User: The target is an ACT domain-containing protein from a Planctomycetales bacterium.

Target sequence: MKRNLILTFTCPDRPGIVEAVARQVNLFGGNWEESRSARLCGDFAGIARVTVAEETHQALIEALQRIDLPEFSIQVKSTNSLAPLIDGTSTFQLACSGADHEGIVTQIASYLSRCGANLLEMETSIEPAPTTGTPIFTMHCELSLPSGFPREELVARLRELETELDVDLTLDGSAV

Starting minibinder: QRLPVDYSGLSRSQLQEVMILRQTFREILRRGEEDPEDVLEEFREAARSIAGDDAVLEVYLEN

Computed backbone of the complex, before any changes:
């Protein structure tokens, strides 16, 4: 029986981070199933799902925890859950932009959490506007909600957030 | 009055660029130092350069 391991690791950016992790997975007969990673401000972070035989999974965990790279850190979570299929949900794309200020992410995430939304992916950045130099916040995220969630209710609250936060919001490409 | 904005059909990179562009031109228009019609035409041309003619980008900037 195969066991799923979720690897979450961080390191100052350098060549060979993924290679070091992947080498250990391969040495123990594991398989790299899926992953996401990013580099932010000189640091690298990754999350990966790997599968490995039940008999060898603990040895792999110990080997991963011994990776000798400067400031490398890894958390390994073992799970029996199969890759989930989430039937009965709908996905939405939410985008936000406006002059940057505190509280934009907090307020939007708080509302989405109260709706029971699951954030699948999120990217944010702050970039100086061309010409004016104003720091502009942008956000794009994918979220899921139970099928049948009232879209009109979501749109109405997002419109309130636009006013409260002085930002523009779109849902699936359309202004709210 | 709010007017529709339709970002459908844009890649994630295009979407980010257009969102930044919209906010930039809203600020320029609010300053009032330039002719509003010139600002809006410049925005339309820049948006077209990013997203092409196939994307529907309608932006009305408050003054």
């Amino acid at each position: 029986m195969k066991r799923n391991l979720i690897l979450t690791f961080t390191c100052p950016d350098r060549p060979g981070i993924v290679e070091a992790v992947a080498r250990q997975v391969n040495l123990f007969g594991g398989n790299w199933e899926e992953s996401r990673s990013a580099r932010l401000c000189g640091d690298f972070a990754g999350i990966a799902r790997v599968t490995v035989a039940e008999e060898t999974h603990q040895a792999l965990i110990e080997a991963l925890q011994r990776i000798d790279l400067p400031e490398f850190s890894i958390q390994v979570k073992s799970t029996n859950s199969l890759a989930p299929l989430i039937d009965g949900t709908s996905t939405f794309q939410l985008a936000c932009s406006g002059a940057d200020h505190e509280g934009i992410v907090t307020q939007i995430a708080s509302y989405l959490s109260r709706c029971g939304a699951n954030l699948l992916e999120m990217e944010t950045s702050i970039e100086p506007a061309p010409t004016t130099g104003t720091p502009i916040f942008t956000m794009h995220c994918e979220l899921s909600l139970p099928s049948g969630f009232p879209r009109e209710e979501l749109v109405a609250r997002l419109r309130e957030l636009e006013t409260e936060l002085d930002v523009d919001l779109t849902l699936d490409g359309s202004a709210v | 009055q709010r007017l529709p904005v339709d970002y459908s059909g844009l890649s994630r990179s295009q979407l980010q660029e257009v969102m930044i562009l919209r906010q930039t031109f809203r600020e320029i228009l609010r300053r009032g130092e330039e002719d509003p019609e010139d600002v809006l035409e410049e925005f339309r041309e820049a948006a077209r350069s990013i997203a092409g003619d196939d994307a529907v980008l309608e932006v009305y900037l408050e003054n």

All structures and binding outcomes here are computed predictions, not measurements.

Is the Y7F, Q16M mutant an improvement on the starting binder?

Reply: No, it is a predicted step backward. Binder Y7, on the first strand, rests against target T170 and pairs backbones with G173, while Q16, on the first helix, hydrogen-bonds to target S125. Both swaps remove polar groups, but the mutant cannot be placed reliably, so the cause is unclear.

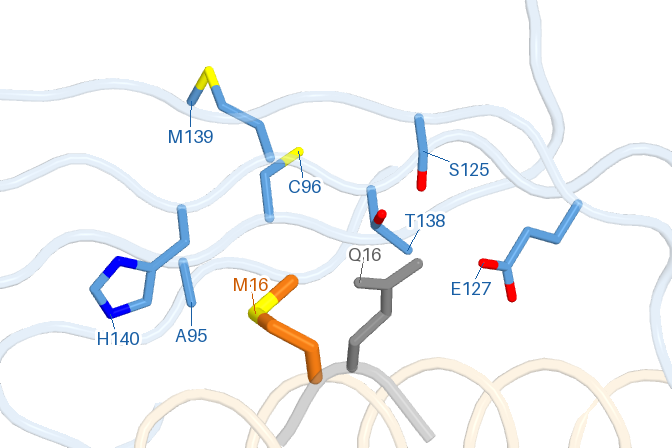
Q16M near target S125, E127 and T138, with the old side chain gray, the new one orange and target residues blue. Dashes in these pictures mark polar contacts in a single prediction; a bond that most other predictions lack is treated as absent in the text.

User: How does Q16R look for binding?

Reply: Unremarkable, with predicted binding about unchanged. Arginine trades the hydrogen bond to target S125 for a salt bridge with E123 and contact with T138, apparently an even exchange. The starting binder remains the working design.

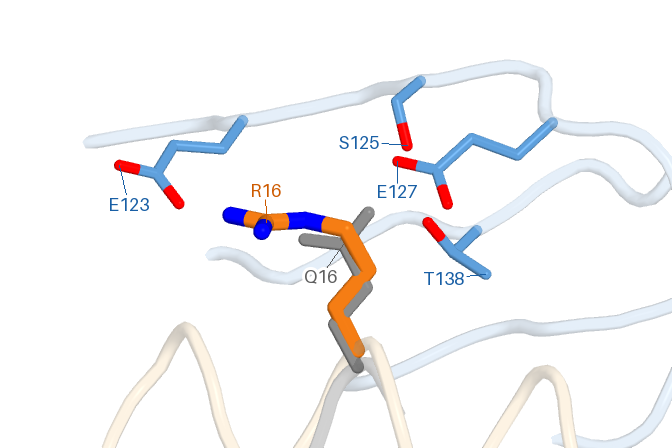
Q16R beside target E123, S125 and T138.

User: Would binding suffer with Q23V?

Reply: No, it is expected to hold steady. At this first-helix position, valine keeps glutamine's packing against target S97, G98 and I136 but cannot make its hydrogen bonds to S97 and D168. Packing seems to suffice in this background, though the swap is not kept.

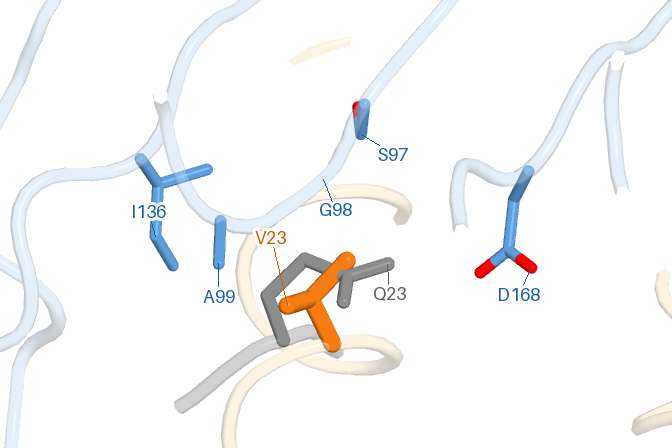
Q23V among target S97, G98, I136 and D168.

User: If R12F and M19I were the only differences, would binding remain the same?

Reply: Yes, roughly, as modelled. F12 gives up salt bridges to target E121 and E123 and lies across E123 to S125 and T138 to H140. Binder I19 keeps target S97 but loses T138, and the binder shifts. New packing may offset the lost charge pairing. Neither swap is kept.

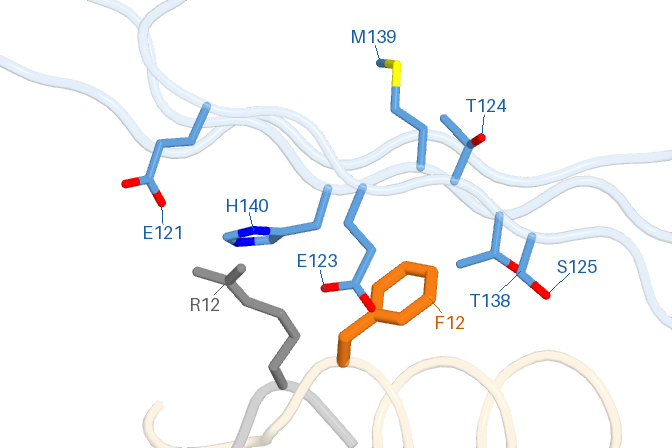
R12F beside target E121, E123, S125 and H140.

User: Is Q16R with T24D an improvement?

Reply: Yes, a predicted improvement, and it becomes the working design. R16 replaces the bond to target S125 with a salt bridge to E127. Binder T24 only leans on target A129 and P130, whereas D24 also hydrogen-bonds to the backbone and side chains of T131 and T132 in that loop. Since Q16R alone is neutral, D24 probably contributes, alone or together with R16.

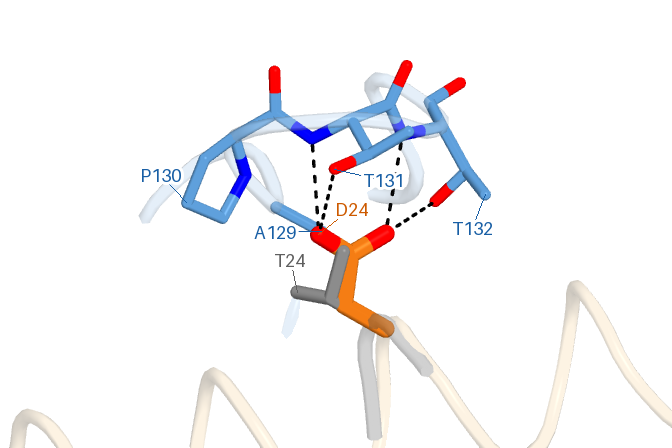
T24D at the target loop from A129 to T132.

User: How do E27Q and R31M look?

Reply: Unremarkable, with little change in computed binding. Binder E27 and R31 both lie against target T132. Q27 only grazes target T132 and T134, and M31 has no lasting contact, suggesting that the old packing adds little here. Both swaps are dropped.

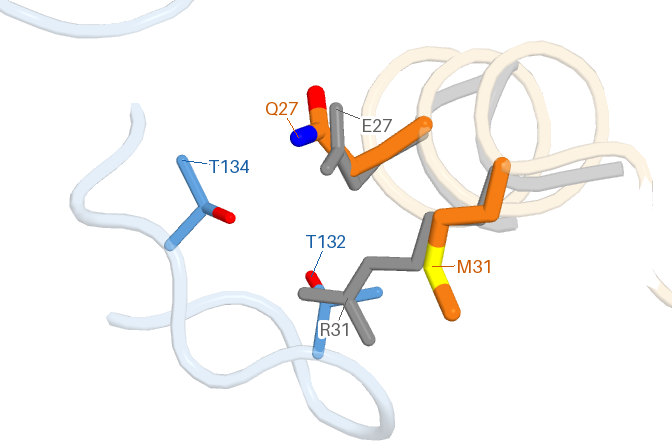
E27Q and R31M near target T132 and T134.

User: Would binding suffer with Y7A and R16V?

Reply: Yes, it is predicted to suffer. A7 loses tyrosine's contact with target T170 and the backbone bond to G173. Binder V16 loses the salt bridge to target E127 and just brushes T138. Either loss could be responsible.

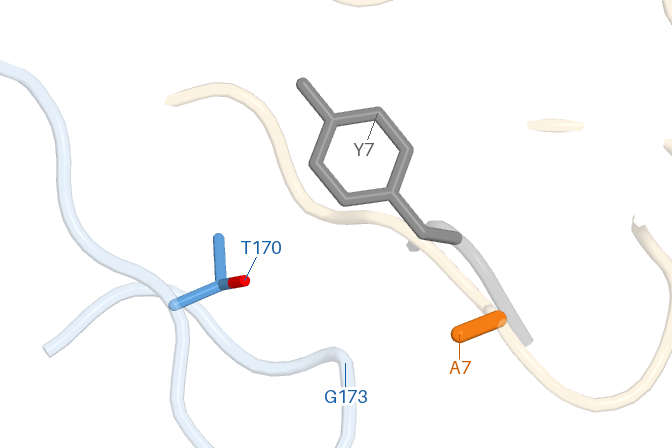
Y7A beside target T170 and G173.

User: With only D6A and D24N changed, would binding remain the same?

Reply: No, it is expected to increase, and both swaps join the working design. Binder position 6 skims target G173 before and after. N24 keeps most of aspartate's loop bonds, while binder E27 gains hydrogen bonds to target T132 and T134, and binder R16 a salt bridge to target E123. Removing a nearby negative charge may let E27 settle, though this pair does not separate the swaps.

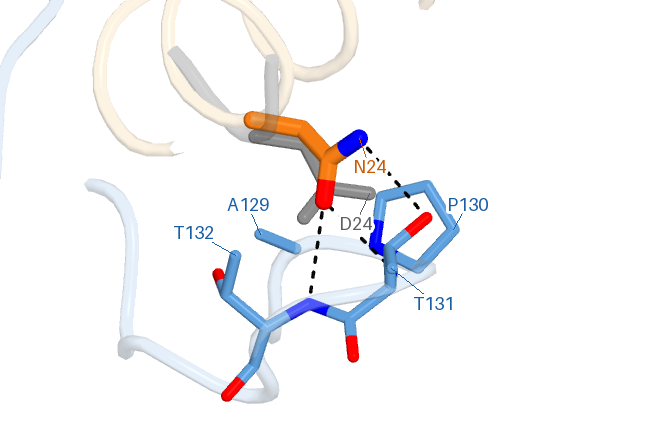
D24N against target A129, P130, T131 and T132.

User: Is R12N with Q23L an improvement?

Reply: No, it is a large predicted step backward. N12 hydrogen-bonds to target H140 but forfeits the salt bridges to E121 and E123. Binder L23 retains its packing without the bonds to target S97 and D168, and binder E27 loses its loop bonds. These polar losses may add up.

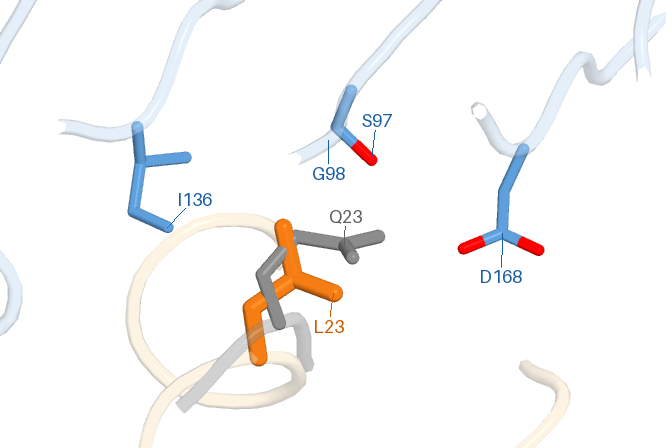
Q23L among target S97, G98, I136 and D168.

User: How does A46K look?

Reply: Promising: predicted binding improves, and the swap is kept. Position 46, on the binder's second helix, makes no sustained target contact with either side chain. Binder Y7 gains a hydrogen bond to target T170, but the contacts do not explain how lysine helps.

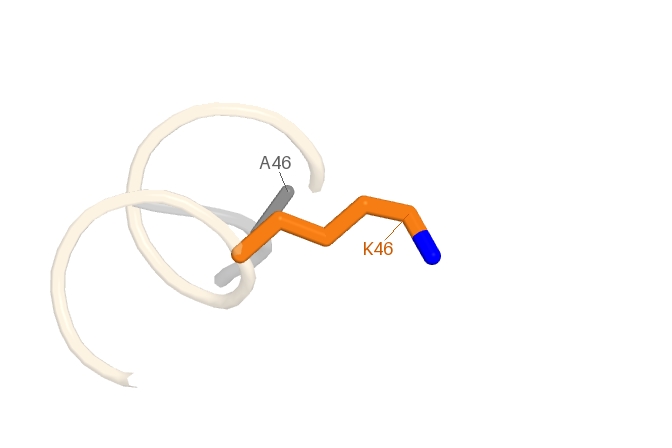
A46K, with no target residue close enough to draw.

User: Would binding suffer with Q23V and N24D?

Reply: Yes, severely, according to the prediction. In the working design, Q23 bonds to target S97 and D168, and N24 to target T131 and T132. The mutant has no dependable bound position, so its contacts cannot be compared.

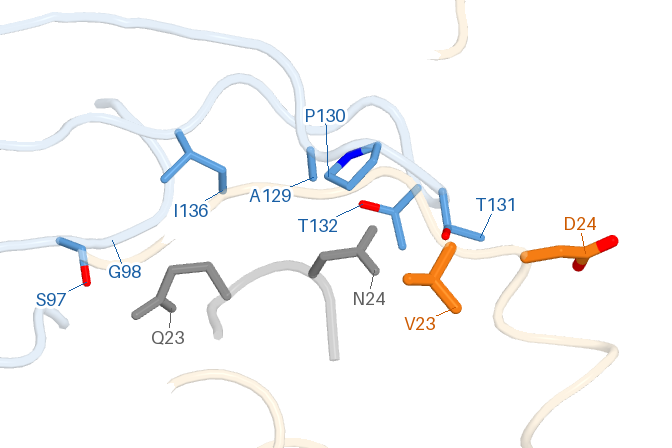
Q23V and N24D laid onto the earlier design's pose, near target S97, I136, T131 and T132.

User: If only L21I and N24H differed, would binding remain the same?

Reply: No, computed binding falls sharply. Binder position 21 hardly reaches target P130 either way. H24 bonds to the backbone of target P130 but abandons T131 and T132, and binder E27 also lets go of the loop. The bulkier ring probably fits poorly, though it is not tested alone.

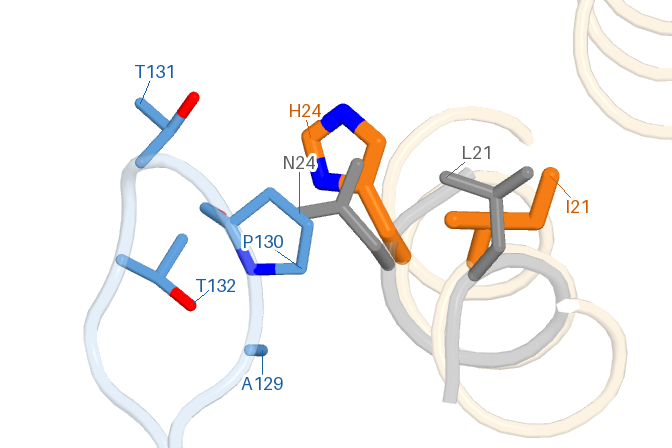
N24H and L21I by the target loop from A129 to T132.

User: Is L15Q with D53P an improvement?

Reply: Yes, a predicted improvement, and both enter the working design. Q15 keeps leucine's contact with target H140 and adds a hydrogen bond to it. Binder V5 gains a backbone bond to target A175, while binder Y7 stops packing against target T170. Position 53, in a binder loop, has no regular target contact either way. Q15 is the more visible explanation, but proline could help by stiffening that loop.

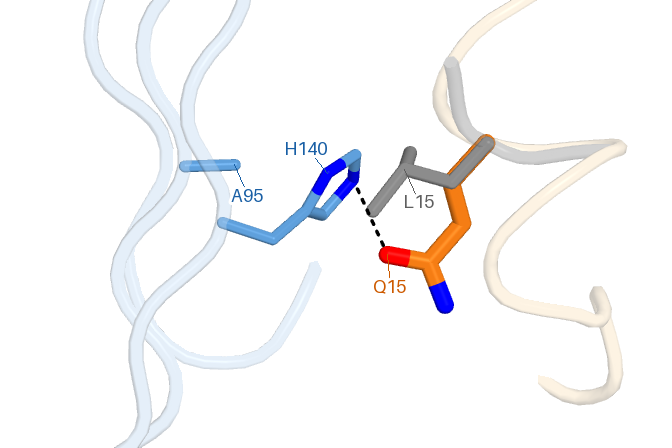
L15Q beside target A95 and H140.

User: How do N24D and I28L look?

Reply: Poor; predicted binding deteriorates greatly. D24 still bonds to the target loop, but L28 loses isoleucine's contact with target T131, and binder E27 loses its bonds to target T132 and T134. Either swap could contribute.

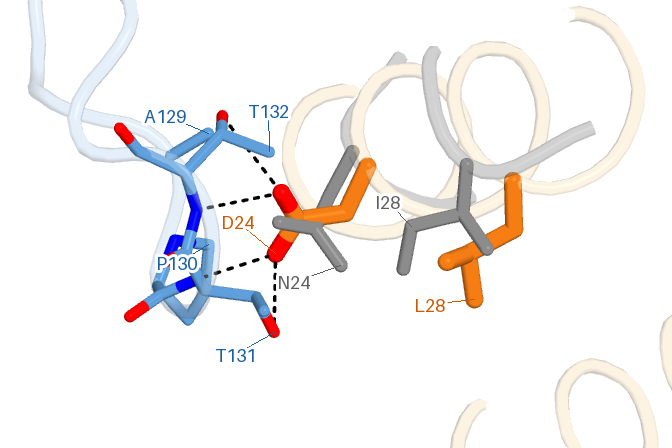
N24D and I28L near target A129, P130, T131 and T132.

User: Would binding suffer with N24D alone?

Reply: Yes, it is predicted to suffer heavily. Aspartate keeps asparagine's contacts and even adds a bond to the side chain of target T132. Yet binder E27 again loses its loop bonds, and binder I28 leaves target T131. Repulsion between D24 and E27, about a helical turn apart, is a plausible cause: a swap can gain a bond while costing its neighbors theirs.

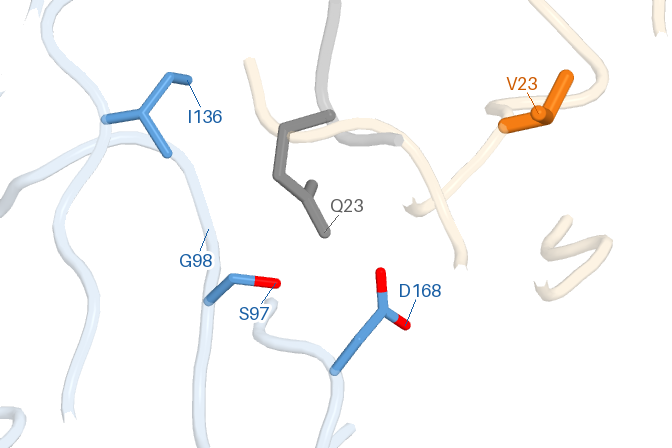
N24D at the target loop from A129 to T132.

User: If R2V were the only difference, would binding remain the same?

Reply: No, it is expected to drop steeply. R2, in the binder's opening loop, forms a salt bridge with target E162 that valine cannot replace. The backbone bonds from binder V5 and Y7 to target A175 and G173 also disappear, suggesting that R2 helps hold the strand in place.

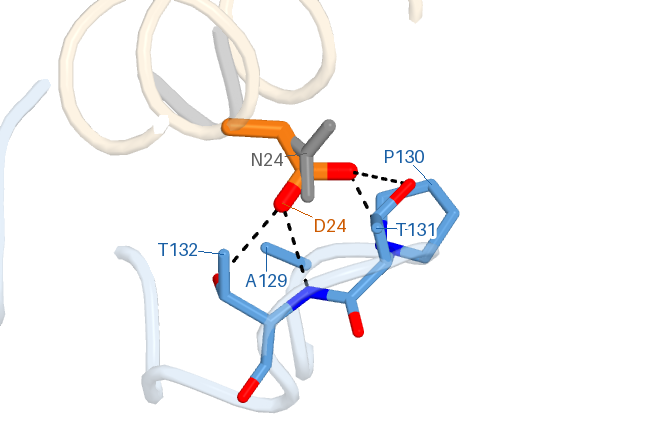
N24D

Reply: R2V is not kept.

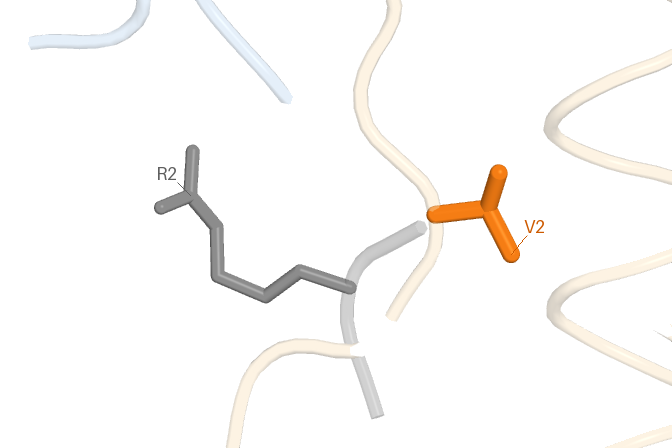
R2V, with the old binder laid onto the new pose and no target residue close enough to draw.

User: Which design comes out best overall?

Reply: The one carrying D6A, L15Q, Q16R, T24N, A46K and D53P. It has a confidently modelled interface and is predicted to bind far better than the start.

Final sequence: QRLPVAYSGLSRSQQREVMILRQNFREILRRGEEDPEDVLEEFREKARSIAGPDAVLEVYLEN

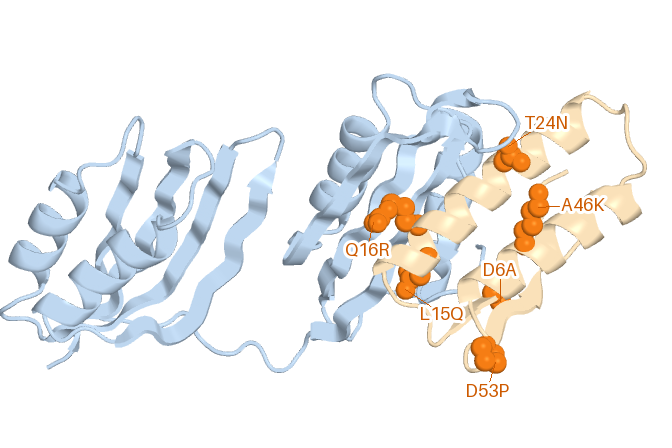
The final complex, with the target pale blue, the binder pale orange and side chains that differ from the start as orange spheres.

User: What does this target want from a binder?

Reply: The predictions favor a helix lying across the target's strands, with arginines facing acidic residues: binder R16 at target E127, and binder R22 and R26 at target D168. Hydrophobic binder M19 and I20 cover the surface around target S97, I136 and T138. Amides add hydrogen bonds, from binder Q15 to target H140 and from binder Q23 to target S97 and D168.

At the target's threonine-rich loop, they favor a small, neutral amide at binder position 24, supported by E27 and I28. Near the binder's N-terminus, they favor R2 paired with target E162, and backbone pairing from binder V5 and Y7 to target A175 and G173. Binder K46 is also favored, for unclear reasons.

The clearest swaps to avoid are R2V and N24D, each costly alone in the predictions. Histidine at 24 and replacements of Y7 fare poorly too, but are seen only in pairs. Hydrophobic residues at 23 call for caution: valine is tolerated in the starting binder, yet every later pair containing valine or leucine there is predicted to bind far worse.